Side-chain substitutions in a nanobody directed at an archaeal DUF4198 protein

The target was a DUF4198 domain-containing protein from Archaea, possibly a single domain of it. The site combined strand residues with two loop segments, and the binder was a 114-residue nanobody. All structures and outcomes here were computed, and no statement about binding rests on an experiment.

Target sequence: MTKIYQGVVGLEIRLDTCQDLAGATSMKIMVQKPDGAEAEWMAAQYNSTMIYYVTVDGDLAESGNYILQSSVEWGNASRHLGESVMLKVYRPYE

Starting nanobody: DVQLQESGGGLVQAGGSLRLSCAASGSISSFMEVGWWRQAPGKEREFVARIGLRGGTYLADSVKGRFTISIDSAENTLALQMNRLKPEDTAVYYCFAIDHRKYWGQGTQVTVSS

Predicted complex (target, then binder):
Amino acid sequence: MTKIYQGVVGLEIRLDTCQDLAGATSMKIMVQKPDGAEAEWMAAQYNSTMIYYVTVDGDLAESGNYILQSSVEWGNASRHLGESVMLKVYRPYE
Amino acid sequence: DVQLQESGGGLVQAGGSLRLSCAASGSISSFMEVGWWRQAPGKEREFVARIGLRGGTYLADSVKGRFTISIDSAENTLALQMNRLKPEDTAVYYCFAIDHRKYWGQGTQVTVSS
Repeated sequence: MTKIYQGVVGLEIRLDTCQDLAGATSMKIMVQKPDGAEAEWMAAQYNSTMIYYVTVDGDLAESGNYILQSSVEWGNASRHLGESVMLKVYRPYE
Repeated sequence: DVQLQESGGGLVQAGGSLRLSCAASGSISSFMEVGWWRQAPGKEREFVARIGLRGGTYLADSVKGRFTISIDSAENTLALQMNRLKPEDTAVYYCFAIDHRKYWGQGTQVTVSS
């Protein structure tokens, strides 16, 4: 089991949208941070159904539970939200 | 800030070919995704092709088998090879790139005459 520690940069996060991403106009990861703050990460296509994001400074600044959810749009107002997943981020030495 | 500049558009007869290029002010290899969109008059912008730098290459169904997307790392350019062009391919073609933000080029006109 590999723990994720707060402040990690360059972590590749992949989410399976379970949808065909052909023609997607927007691919994002919606993020609820441990303190309840919300963010949107611009995602890239990994394969036919999966999206990914590579973390940068500030993205995982807080320890605790991050709730991640894919959001995909196709330009006809079609939108799909994936299943929520939890990413636990640890304080140093925990 | 990242700047993207398209080139290579023009007028071509149906059945012909064009090659579009997109130059980036930053390293193309540093993005998570690069690609091409197009917009025909009176229509919404539509996806053409993308490369996920940690994943693969994906093309819209309407252009599969006719278009090829590629990166030239030495020249720091993204290319779109367009073969067997049809009048319905007529559009302004936009280069795009994603790192944490989405960047768009100014666009280059492609006109395919019958």

Residues were numbered sequentially along each chain, rather than by an antibody convention. In the starting model, all three complementarity-determining regions (CDRs) met the target, while framework residues Trp37 and Phe47 rested on the target's Thr25 and Gly23, respectively. Each mutant was built from and compared with the running best, initially the starting nanobody.

(1) The CDR1 substitution E33R was predicted to be strongly damaging. Glu33 had packed against the target's Ala44 and hydrogen-bonded to its Gln45 backbone, whereas the mutant could not be placed reliably. Arginine is longer and cannot accept a hydrogen bond through its side chain, either of which may have mattered.

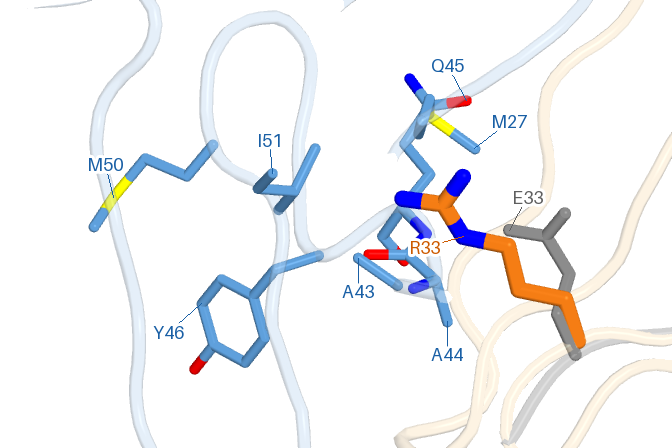
E33R on the earlier pose near target Ala44 and Gln45, with the old side chain gray, the new one orange and target residues blue. Dashes in these pictures mark polar contacts in a single prediction; the text counts only contacts that most of the models share.

(2) For R50F, in CDR2, the predicted effect was also severely damaging, with no dependable pose. Arg50 had hydrogen-bonded to the target's Gln45 and to the backbone of Leu21 and Ala24, while packing on Met27 and Gln45. A phenyl ring offers bulk but could replace none of those bonds.

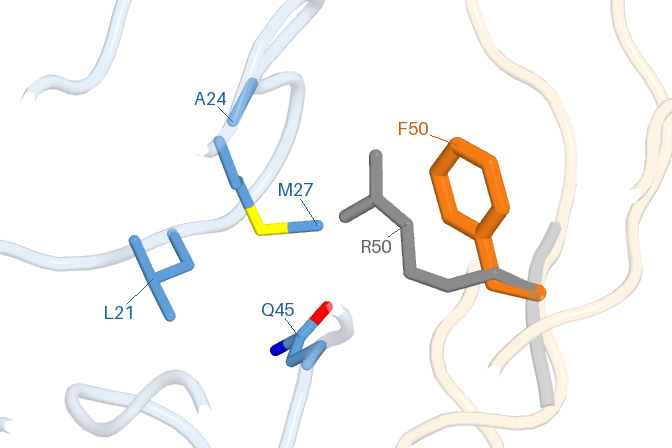
R50F on the earlier pose, with target Leu21, Ala24, Met27 and Gln45.

(3) R50S was predicted to be highly damaging and left the binding mode uncertain. Serine can donate a hydrogen bond but was probably too short to span arginine's partners, suggesting that reach mattered alongside polarity.

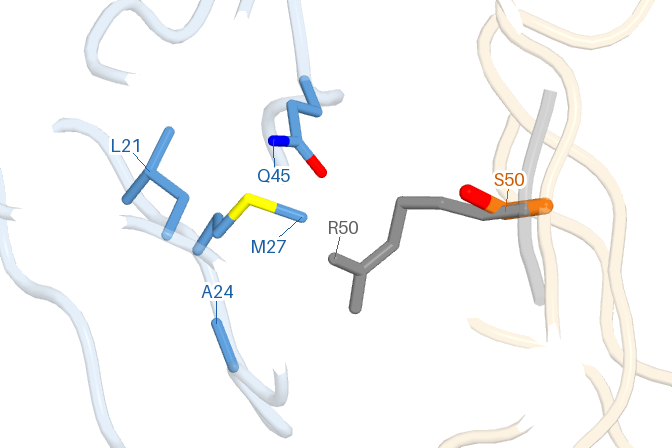
R50S beside target Leu21, Ala24, Met27 and Gln45.

(4) K102P, in CDR3, was predicted to be advantageous and became the running best. Proline kept the packing on the target's Met42 but gave up lysine's hydrogen bond to the Thr25 backbone. That bond was evidently dispensable, although the contacts did not explain the gain.

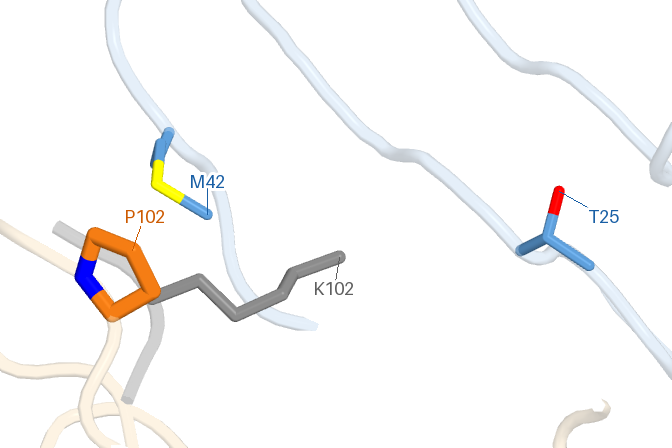
K102P with target Thr25 and Met42.

(5) The CDR2 substitution L53R was predicted to be advantageous and was carried forward. Leucine had only grazed the target's Tyr52. Arginine packed on Tyr46 and Tyr52, formed a salt bridge with Glu12 and made a main-chain hydrogen bond with Gln45. The neighbouring binder residue Arg54 lost its own Glu12 bridge and its bond to Tyr52, settling against Tyr46 instead. The benefit may therefore have come from fuller packing more than from the transferred bridge.

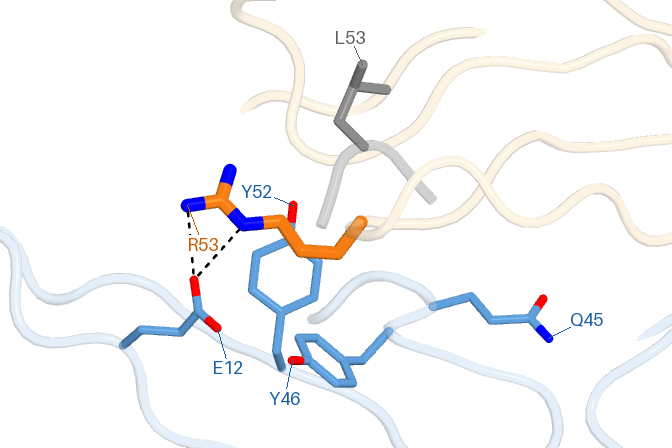
L53R, with the earlier binder laid onto the new pose, among target Glu12, Gln45, Tyr46 and Tyr52.

(6) Together, M32E and H100Y were predicted to be strongly damaging, and no credible pose emerged. Met32 had lain against the target's Ala43, Ala44, Tyr52 and Tyr53, while His100 had packed on Tyr53 and Val56 and bonded to the Val54 backbone. Burying glutamate on this largely nonpolar surface could have been costly, but the two effects were not separated.

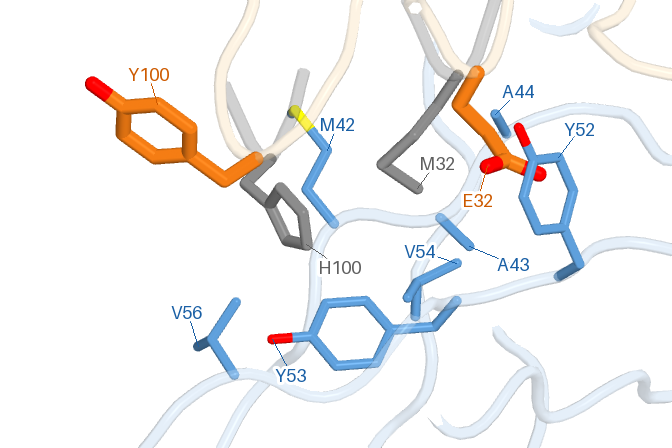
M32E and H100Y on the earlier pose, near target Ala43, Ala44, Tyr52, Tyr53, Val54 and Val56.

(7) Combining G52N with P102E was predicted to be advantageous, and both entered the running best. Where glycine had scarcely reached the target's Gln45, asparagine hydrogen-bonded to the backbone of Gln45 and Tyr46 and packed on Tyr52. Glu102, like proline, lay against Met42. The binder's Arg53 exchanged its Gln45 and Tyr46 contacts for a backbone hydrogen bond to Tyr52 and packing on Val54. A small amide suits exposed loop backbone, though neither substitution was tested alone.

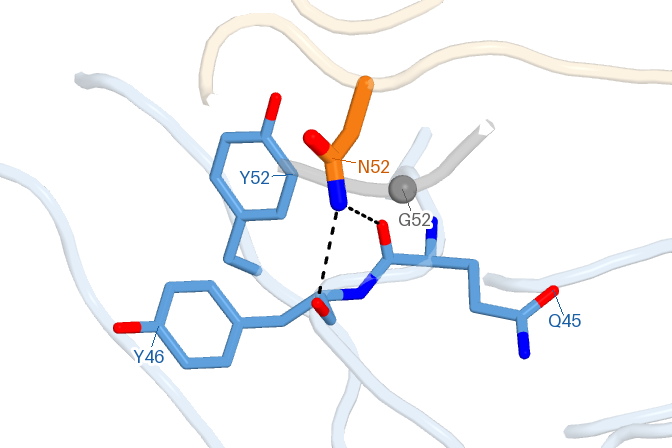
G52N with target Gln45, Tyr46 and Tyr52.

(8) R50V was predicted to be severely damaging. At this stage Arg50 bonded to the target's Gln45 and Ala24 backbone and packed on Met27. Short, nonpolar valine could supply neither bond, which may explain why the mutant had no well-defined pose.

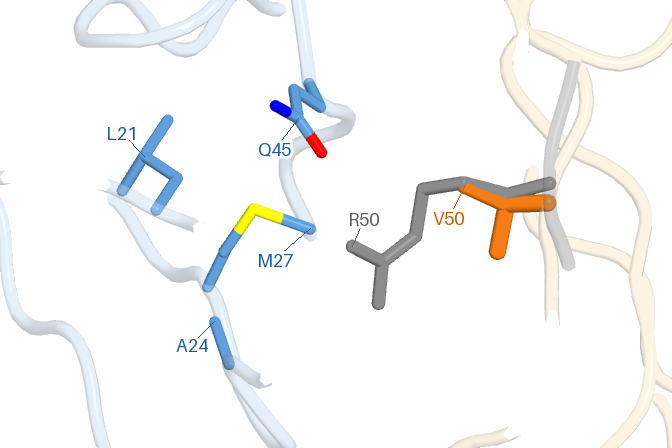
R50V beside target Leu21, Ala24, Met27 and Gln45.

(9) For R50P with R54F, the prediction was strongly damaging. Proline made only glancing contact with the target's Gln45, losing arginine's hydrogen bonds. Phe54 kept the packing on Tyr46 and added Tyr52, but the binder's Asn52 and Arg53 both lost contacts. Given the single mutants, removing Arg50 was probably enough to account for the result.

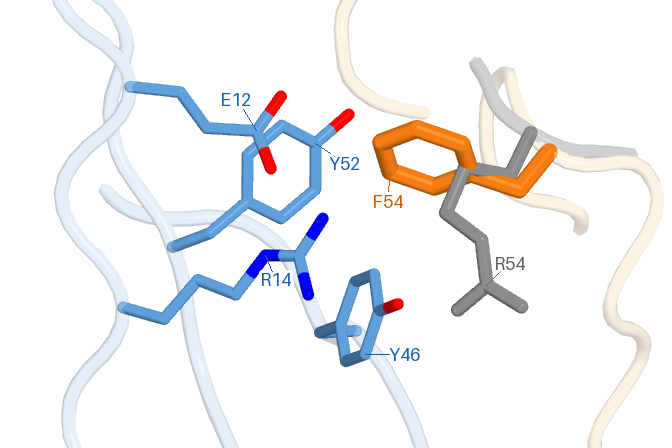
R54F with target Glu12, Arg14, Tyr46 and Tyr52.

(10) Y58A in CDR2, paired with I98Y in CDR3, was predicted to be highly damaging and could not be positioned with confidence. Tyr58 had covered the target's Gln45 and Asn47 and bonded to the Tyr46 backbone, and Ile98 had packed on Met42. Loss of the ring at 58, crowding at 98, or both may have been responsible.

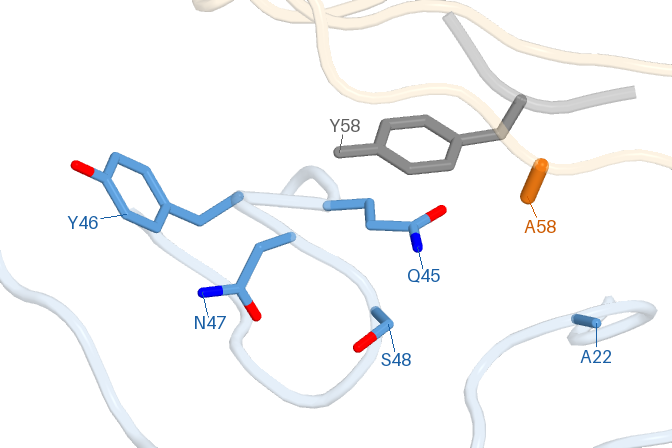
Y58A near target Gln45, Tyr46 and Asn47.

(11) R50L was predicted to be severely damaging, again without a reliable pose. Leucine might have imitated arginine's aliphatic stem near the target's Met27, but it lacked donors for Ala24 and Gln45.

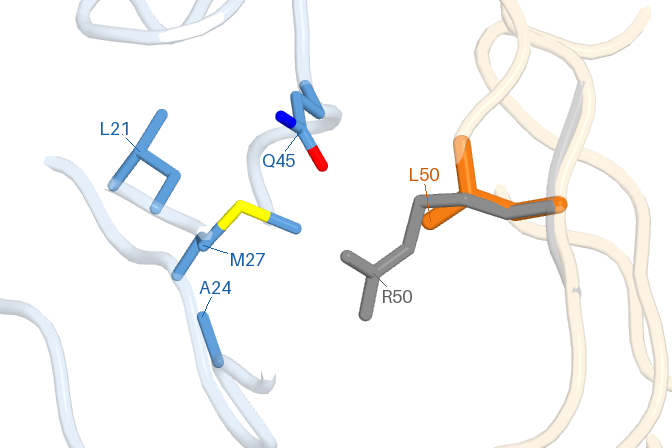
R50L on the earlier pose, with target Leu21, Ala24, Met27 and Gln45.

(12) The pair R54K and H100R was predicted to be damaging, though less drastically. Lys54 kept arginine's packing on the target's Tyr46 and gained a salt bridge with Glu12, but lay near the like-charged Arg14. Arg100 retained histidine's contact with Val56 and lost that with Tyr53. Repulsion or reduced packing may have outweighed the new bridge.

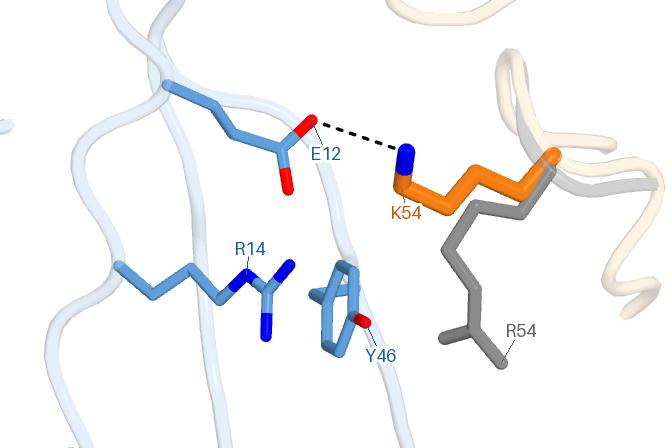
R54K with target Glu12, Arg14 and Tyr46.

(13) Y58F with I98L was predicted to be advantageous and became the running best. Phenylalanine preserved the packing on the target's Gln45 and Asn47 without the hydrogen bond to Tyr46, suggesting that the ring mattered more than the hydroxyl. Leucine kept isoleucine's contact with Met42 and also reached Ala44. The gain could not be assigned to either substitution alone.

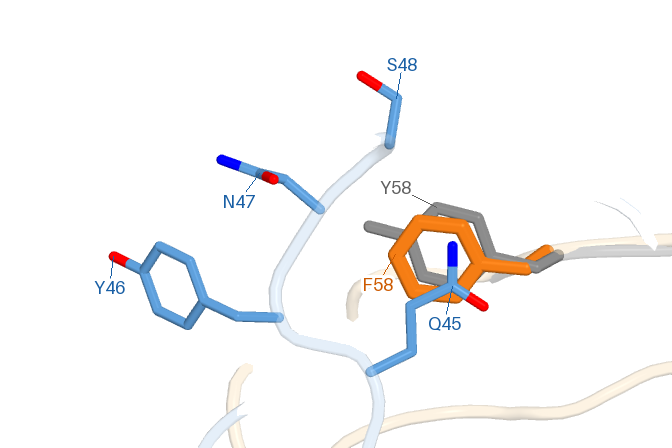
Y58F beside target Gln45, Tyr46, Asn47 and Ser48.

(14) The predicted effect of R50I was strongly damaging. Arginine's contacts with the target's Ala24, Met27 and Gln45 disappeared, isoleucine found no stable partner, and the nanobody shifted. This was consistent with Arg50 anchoring the pose.

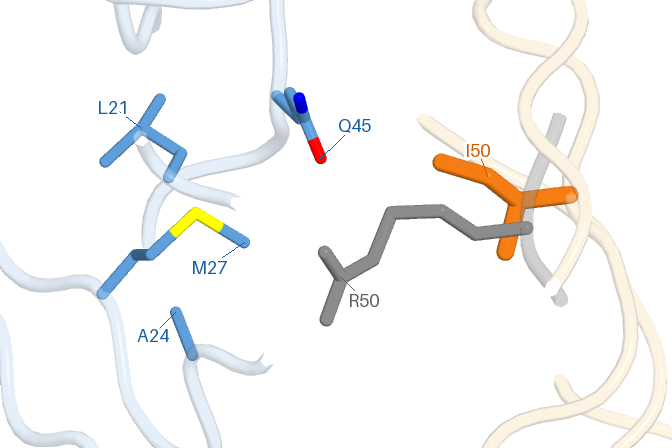
R50I beside target Leu21, Ala24, Met27 and Gln45.

(15) R101K, in CDR3, was predicted to be tolerated, with essentially no change, and was not adopted. Neither side chain touched the target consistently, so exchanging one positive residue for another probably altered little.

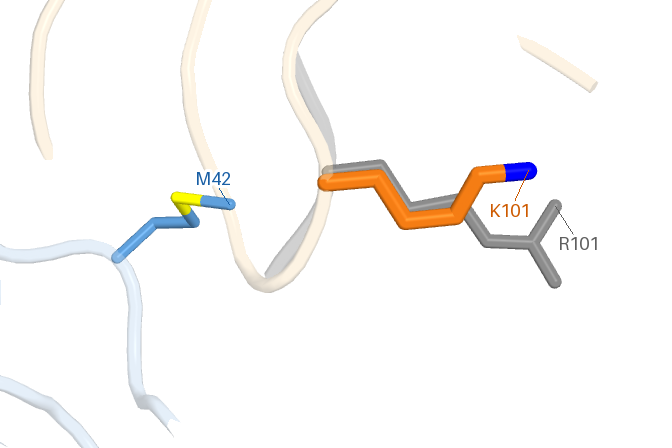
R101K near target Met42.

(16) F58Q with H100W was predicted to be highly damaging, leaving the pose unresolved. Phe58 had packed on the target's Gln45 and Asn47, while His100 by then only brushed Met42, Tyr53 and Val56. Glutamine lacks a ring and tryptophan may have been too bulky, but their effects were confounded.

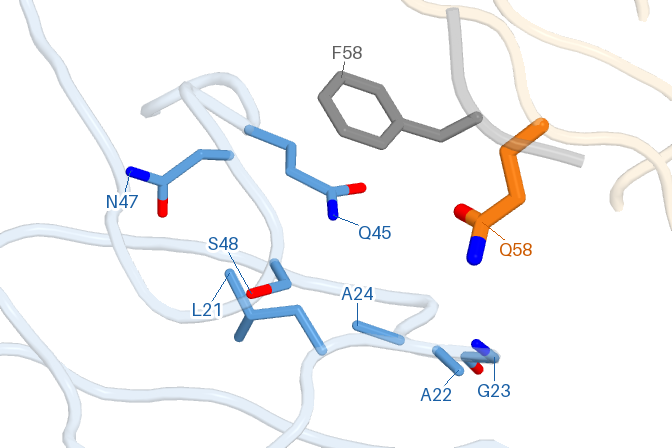
F58Q near target Gln45, Asn47 and Ser48.

(17) R53W was predicted to be damaging, although it did not rank among the severe losses. Tryptophan kept the backbone hydrogen bond to the target's Tyr52 and the packing on Tyr52 and Val54, but lost the Glu12 salt bridge. The binder's Arg50 also lost contact with Met27. Charge thus appeared to contribute something at position 53 that bulk could not replace.

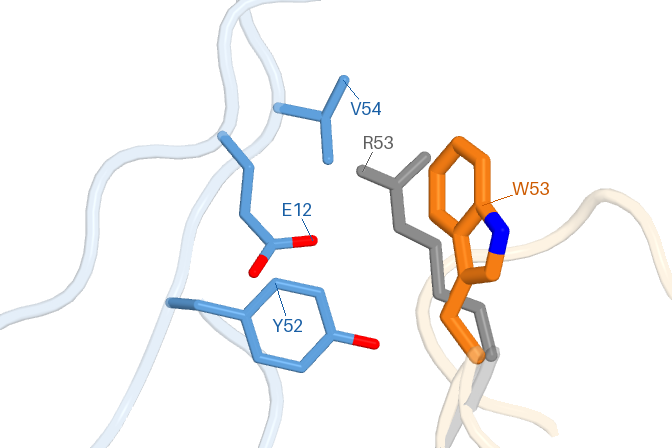
R53W with target Glu12, Tyr52 and Val54.

The best design overall was mutant 13, which carried G52N, L53R, Y58F, I98L and K102E relative to the start. It was predicted to be far better than the starting nanobody, and its interface was modelled with confidence.

Final nanobody: DVQLQESGGGLVQAGGSLRLSCAASGSISSFMEVGWWRQAPGKEREFVARINRRGGTFLADSVKGRFTISIDSAENTLALQMNRLKPEDTAVYYCFALDHREYWGQGTQVTVSS

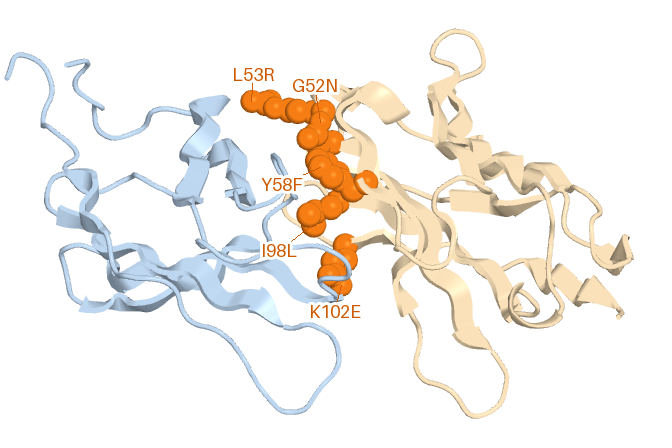
The final complex, with the target pale blue, the binder pale orange and side chains differing from the start as orange spheres.

The predictions favored an interface centred on CDR2. Above all, they favored arginine at binder position 50, long enough to reach the target's Ala24 backbone and Gln45 with hydrogen bonds. Glu33 and Asn52 supplied polar partners for the backbone of the target's Gln45–Tyr46 loop. Arginine at 53 combined packing on Tyr52 and Val54 with a salt bridge to Glu12, which the binder's Arg54 also reached in the final model, albeit close to the target's Arg14.

Around this polar core, the preferred designs had methionine at 32 against the target's Tyr52–Val54 strand, an aromatic ring at 58 over Gln45 and Asn47, and an aliphatic residue at 98 on Met42. Position 102 accepted varied side chains, and 101 accepted lysine. The clearest things to avoid were replacing Arg50, reversing the charge at 33 and trading the charge at 53 for bulk. Glutamate at 32, removal of the ring at 58, tyrosine at 98 and larger residues at 100 were disfavored only in combinations, so those cautions were less certain.